# Fitting a minibinder to the mRNA interferase HigB

The surface covered on the bacterial mRNA interferase HigB was built from helices and adjoining loops, and it mixed hydrophobic side chains with lysine and arginine. A 68-residue minibinder lay against it, using its second and third helices.

Target sequence: MHIISQKKLRDFWTIQPKAELDLRKWYAFVRRCHWRNSADIKAVFATASFFRGNRVVFNIGGNNFRLVVKMVYQSFRVYVRFVGTHAEYDRIDAETI

Starting binder: QQRREFTEAEEERAADEVFREIRRESGSFSSPLDGFERLLDAMDRAIERMDEASSARLAAKVYRRYAQ

Predicted complex (target, then binder):
Amino acid sequence: MHIISQKKLRDFWTIQPKAELDLRKWYAFVRRCHWRNSADIKAVFATASFFRGNRVVFNIGGNNFRLVVKMVYQSFRVYVRFVGTHAEYDRIDAETI
Amino acid sequence: QQRREFTEAEEERAADEVFREIRRESGSFSSPLDGFERLLDAMDRAIERMDEASSARLAAKVYRRYAQ
């Protein structure tokens, strides 16, 4: 997958160092994937949530962090929309952010 | 032509070989992330012979085993 962009991940782990290793692992793994649909994602990330508009929410560092992406499967792109703590996630709308 | 469907047993053996290869190299890893990147390189070599569906299942097995 082409991830747009690692910068949003780096900006977050710069202020939240506890997220760095798990976000870097997620980035490294997902860059090597060729996900065709949500089933391919669910097979890897069983706790991932799926919303309208090809939106996926990953749990990072167990329950500590949330990563919201928008999938464009036909071009193998992953757009990073949000990364934050569980509490910060409760204040956003995963479908529109 | 060169990529085929793998059975679940073949995918499991492929995952075992990926981790066996990495165990032989573990003394040379410069960081936990370096070790993970090398695991993914070994996974990519195994995937080269697989169709997309088998590749996705192998990747899931490798990631889940690593992350436990």

All structures and effects on binding here are a computer model's presumably sensible estimates, and none was measured.

## Step 1: p.Leu33Ala and p.Arg64Lys

Binder Leu33, in helix 2, rested against target Arg24 and Lys25, while Arg64, in helix 3, hydrogen-bonded to the backbone of target Ala43. With both mutated, the design was predicted to bind far worse. It had no reliable placement, and either shortened side chain could have been responsible.

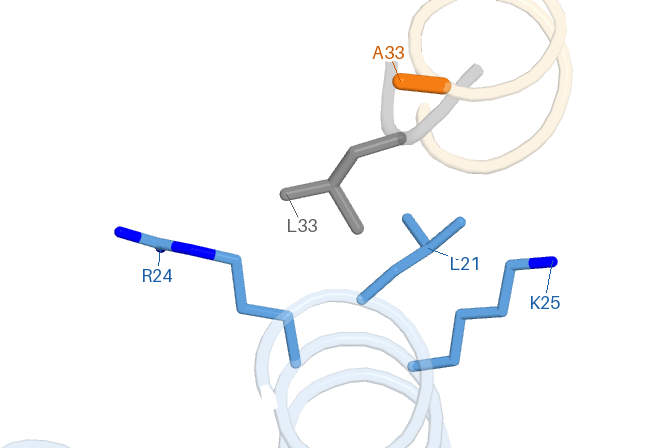
The p.Leu33Ala site beside target Leu21, Arg24 and Lys25, with the old side chain gray, the new one orange and target residues blue. Each close-up shows one of several predicted models, with close polar atoms joined by dashes; the text counts only contacts that most of the models share.

## Step 2: p.Ala60Glu

Binder Ala60, in helix 3, touched target Ala43. The mutant came out far behind in the prediction. Glutamate kept that contact, but binder Met43 and Ala59 left target Phe29, and Leu40 lost its backbone hydrogen bond to target Arg32. The larger side chain may have wedged the surfaces apart.

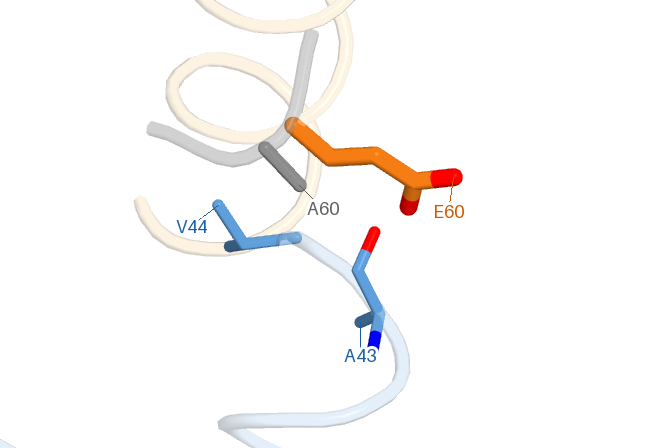
The p.Ala60Glu site with target Ala43 and Val44.

## Step 3: p.Leu40Glu

In helix 2, binder Leu40 nestled among target Ala28, Phe29 and Arg32. A much weaker binder was expected with glutamate. No convincing complex emerged, probably because burying a carboxylate is costly even near an arginine.

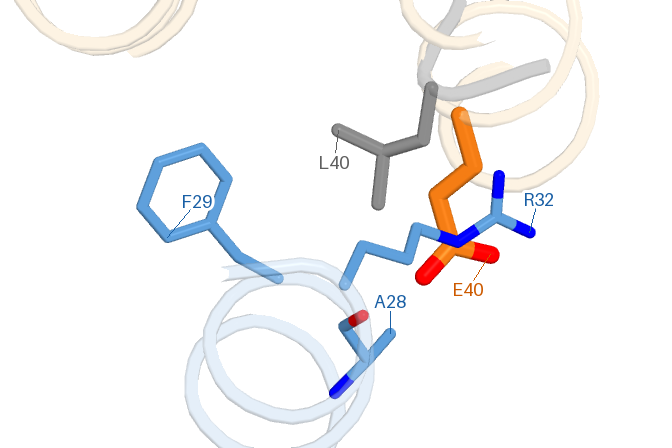
The p.Leu40Glu variant overlaid on the earlier pose, with target Ala28, Phe29 and Arg32.

## Step 4: p.Leu40Gln

The same leucine, lying against target Phe29 and its neighbours, became neutral glutamine. This too was predicted to bind far worse, with no dependable pose. Charge alone therefore seemed an insufficient explanation, and the site apparently needed a nonpolar group.

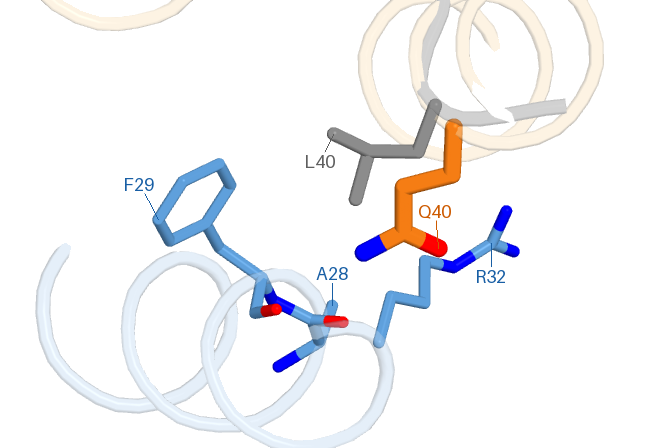
The p.Leu40Gln variant overlaid on the earlier pose, with target Ala28, Phe29 and Arg32.

## Step 5: p.Leu33Pro

Proline replaced the binder leucine that leaned on target Arg24 and Lys25. The design fell far behind in the prediction. Its position became uncertain, perhaps because proline could not reach the aliphatic stems of those side chains.

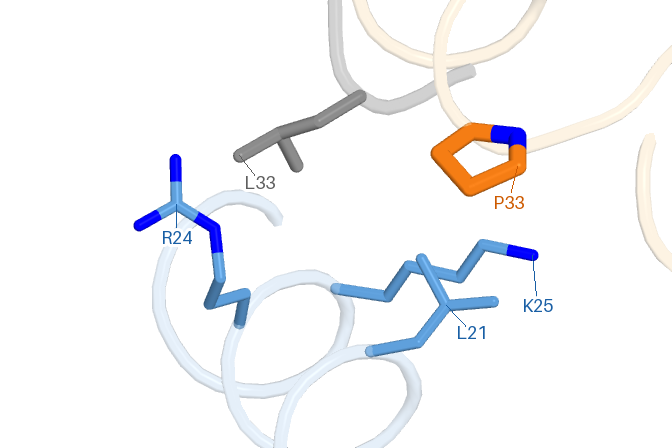
The p.Leu33Pro site with target Leu21, Arg24 and Lys25.

## Step 6: p.Ala59Pro

Binder Ala59 met target Phe29 from helix 3. The proline mutant was expected to be a much weaker binder. Pro59 still touched the ring, but binder Met43 no longer did. Lacking an amide hydrogen, proline may have distorted the helix and the packing around it.

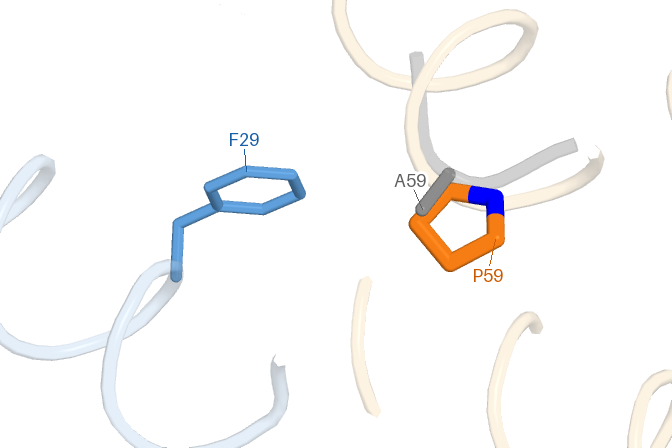
The p.Ala59Pro site with target Phe29.

## Step 7: p.Leu40Tyr and p.Glu52Lys

Binder Leu40 covered target Ala28, Phe29 and Arg32, and Glu52, in helix 3, lay against target Arg36. The double mutant was predicted to bind far worse and could not be placed with confidence. Crowding by tyrosine and repulsion between lysine and arginine were both plausible causes.

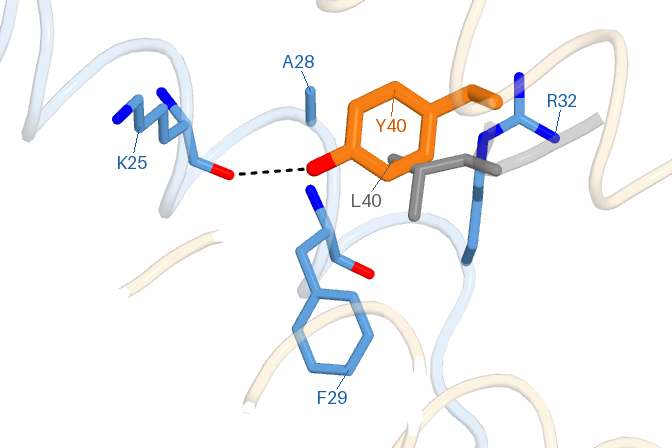
The p.Leu40Tyr site with target Lys25, Ala28, Phe29 and Arg32.

## Step 8: p.Asp44Arg

Binder Asp44 formed a salt bridge to target Arg32, as did its helix 2 neighbours Glu37 and Asp41. Reversing its charge put the design far behind in the prediction. No trustworthy pose remained, presumably because an attraction had become a repulsion.

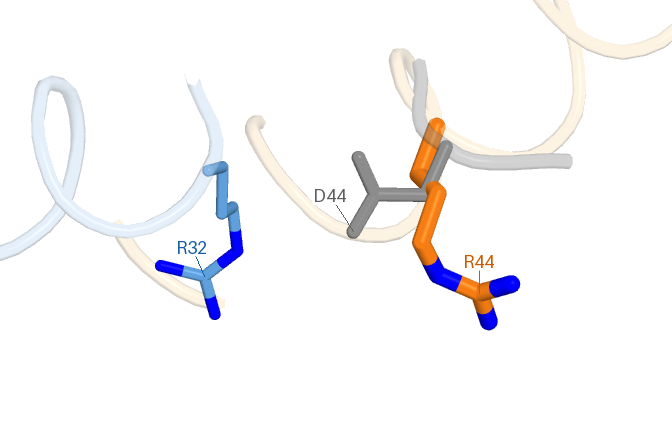
The p.Asp44Arg site with target Arg32.

## Step 9: p.Ala56Gln

Binder Ala56, in helix 3, only grazed target Asp40. With glutamine, the design was predicted to bind better and became the best design so far.

Gln56 lay against target His34 and hydrogen-bonded to its backbone. Binder Glu52 also gained packing and a hydrogen bond with His34, and Pro32 reached target Leu21, although Leu40 lost its backbone bond to target Arg32. The long amide side chain probably secured a loop beyond alanine's reach.

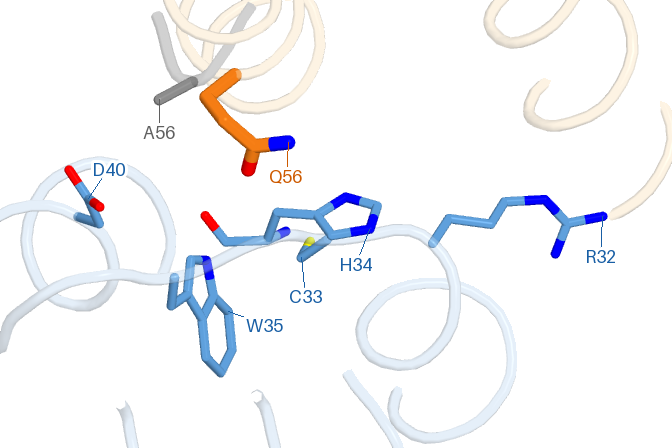
The p.Ala56Gln site with target Arg32, Cys33, His34, Trp35 and Asp40.

## Step 10: p.Leu40Tyr

In the Gln56 design, binder Leu40 still sat on target Ala28, Phe29 and Arg32. Tyrosine, now the only new mutation, was expected to make a much weaker binder. Again no firm pose was found, suggesting that tyrosine could have sufficed for the setback in step 7.

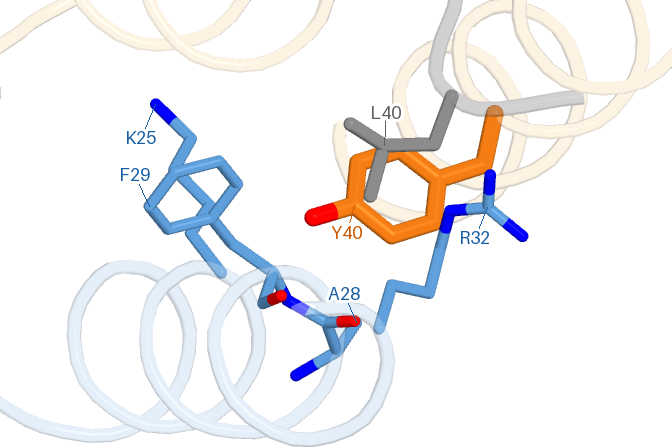
The p.Leu40Tyr site with target Lys25, Ala28, Phe29 and Arg32.

## Step 11: p.Leu33Asp

Binder Leu33 by now touched only target Arg24. The aspartate version came out far behind in the prediction. Asp33 contacted target Leu21 instead, and binder Pro32 lost its hold on that residue. No salt bridge formed, so hydrophobic contact seemed more useful here than opposite charge.

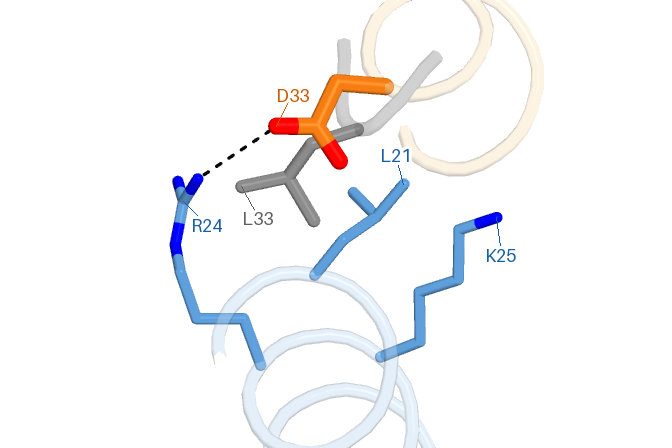
The p.Leu33Asp site with target Leu21, Arg24 and Lys25.

## Step 12: p.Ala60Lys and p.Tyr63Phe

Binder Ala60 touched target Ala43, while Tyr63, a helical turn away, lay among target Phe29, Val44 and Phe45. Together the mutations were predicted to bind far worse. Both new residues kept their partners, but binder Glu52 lost its hydrogen bond to target His34, and Ala59 left Phe29. Crowding at position 60 would echo step 2, though the missing hydroxyl could also have mattered.

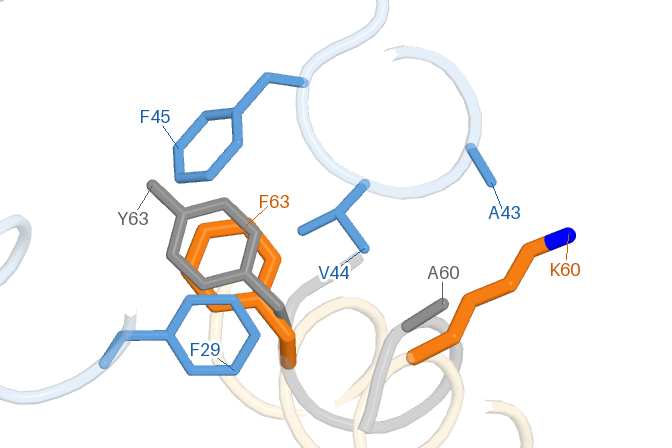
The p.Ala60Lys and p.Tyr63Phe sites with target Phe29, Ala43, Val44 and Phe45.

## Step 13: p.Leu40Phe

Phenylalanine replaced the binder leucine seated on target Ala28, Phe29 and Arg32. Once more, a far weaker binder was expected, and the pose was unresolved. Hydrophobicity apparently was not enough, and the space seemed to suit leucine's branched shape better than a ring.

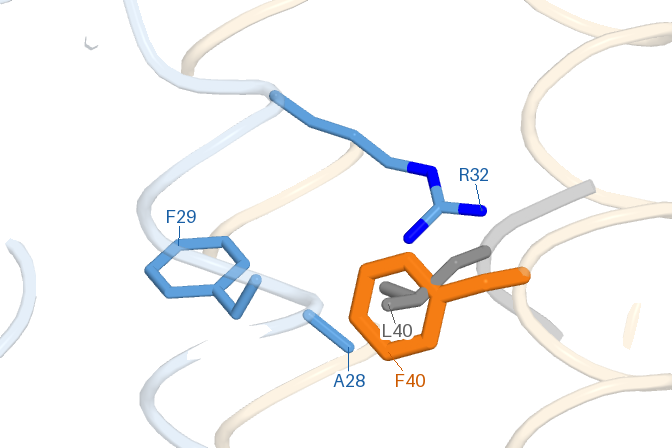
The p.Leu40Phe site with target Ala28, Phe29 and Arg32.

## Step 14: p.Pro32Glu and p.Ala59Met

Binder Pro32, in helix 2, touched target Leu21, and Ala59 touched target Phe29. This pair came out ahead in the prediction and joined Gln56 in the best design so far.

Glu32 kept the Leu21 contact and added packing and a salt bridge with target Lys25. Met59 stretched across target Phe29, Arg32 and Cys33. Charge pairing and fuller hydrophobic packing could each have helped, but neither mutation was tried alone.

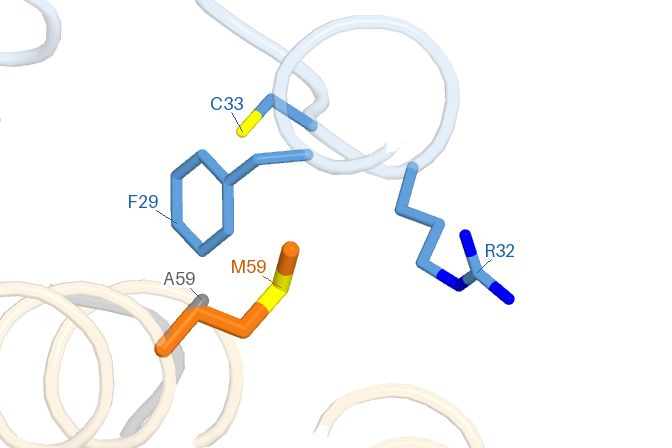
The p.Ala59Met site with target Phe29, Arg32 and Cys33.

## Step 15: p.Tyr66His

Binder Tyr66, in helix 3, both leaned on and hydrogen-bonded to target Lys25. The histidine version was predicted to bind about equally well and was not kept. His66 retained only the hydrogen bond, while Gln56 lost its bond to the backbone of target His34 and Ala60 left target Ala43. The contacts did not explain why these losses cost so little.

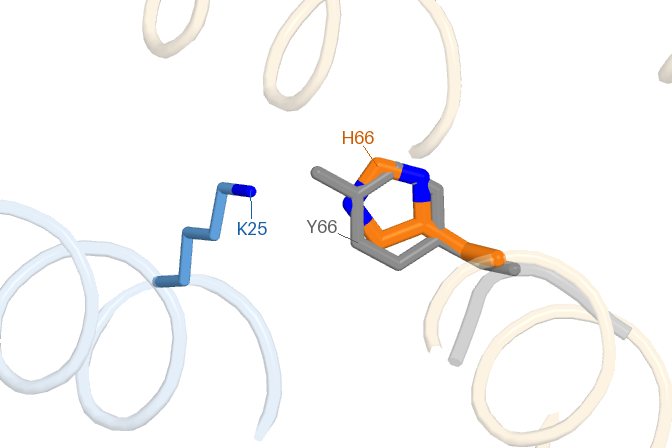
The p.Tyr66His site with target Lys25.

## Step 16: p.Leu33Pro

Binder Leu33, still against target Arg24, again became proline, this time beside Glu32. The design was predicted to bind worse, though by less than in step 5. Pro33 made no lasting contact, binder Glu32 let go of target Lys25, and Asp41 lost its salt bridge to target Arg32. Gln56 gained a contact with target Cys33, but helix 2 had apparently loosened.

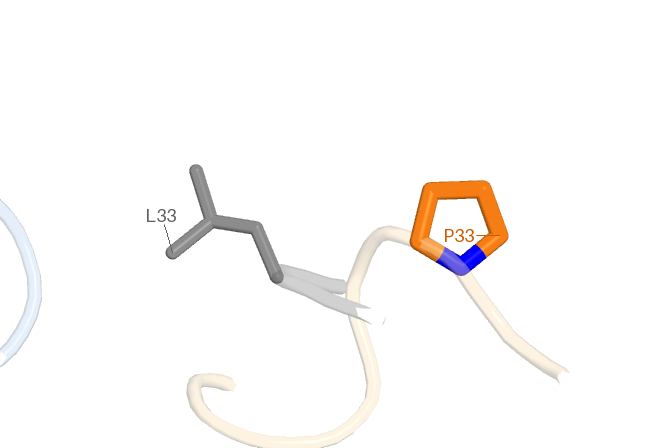
The p.Leu33Pro site, with the old binder overlaid on the new pose.

## What HigB wants from a binder

The overall best design came from step 14 and carried p.Pro32Glu, p.Ala56Gln and p.Ala59Met. It was expected to be a far stronger binder than the starting design, with a confidently modelled interface.

Final binder: QQRREFTEAEEERAADEVFREIRRESGSFSSELDGFERLLDAMDRAIERMDEASSQRLMAKVYRRYAQ

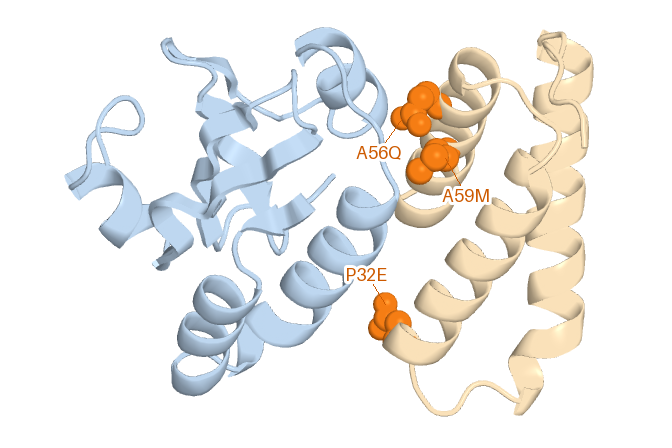
The final complex, with the target pale blue, the binder pale orange and the mutated side chains as orange spheres.

The predictions favored a hydrophobic core around target Phe29, formed by binder Phe36, Leu40, Met43, Met59 and Tyr63. Leucine beat every alternative tried at positions 40 and 33, and position 60 appeared to need a small residue.

Around that core, they favored acidic side chains facing target Arg32, from binder Glu37, Asp41 and Asp44, although only Asp44 was tested. Gln56 supplied the reach to the target's His34 loop. Glu32, facing target Lys25, was favored together with Met59, and position 66 accepted either tyrosine or histidine.

The predictions argued against polar or aromatic residues at binder position 40, aspartate at 33, proline at 33 or 59, long charged side chains at 60, and positive charge at 44.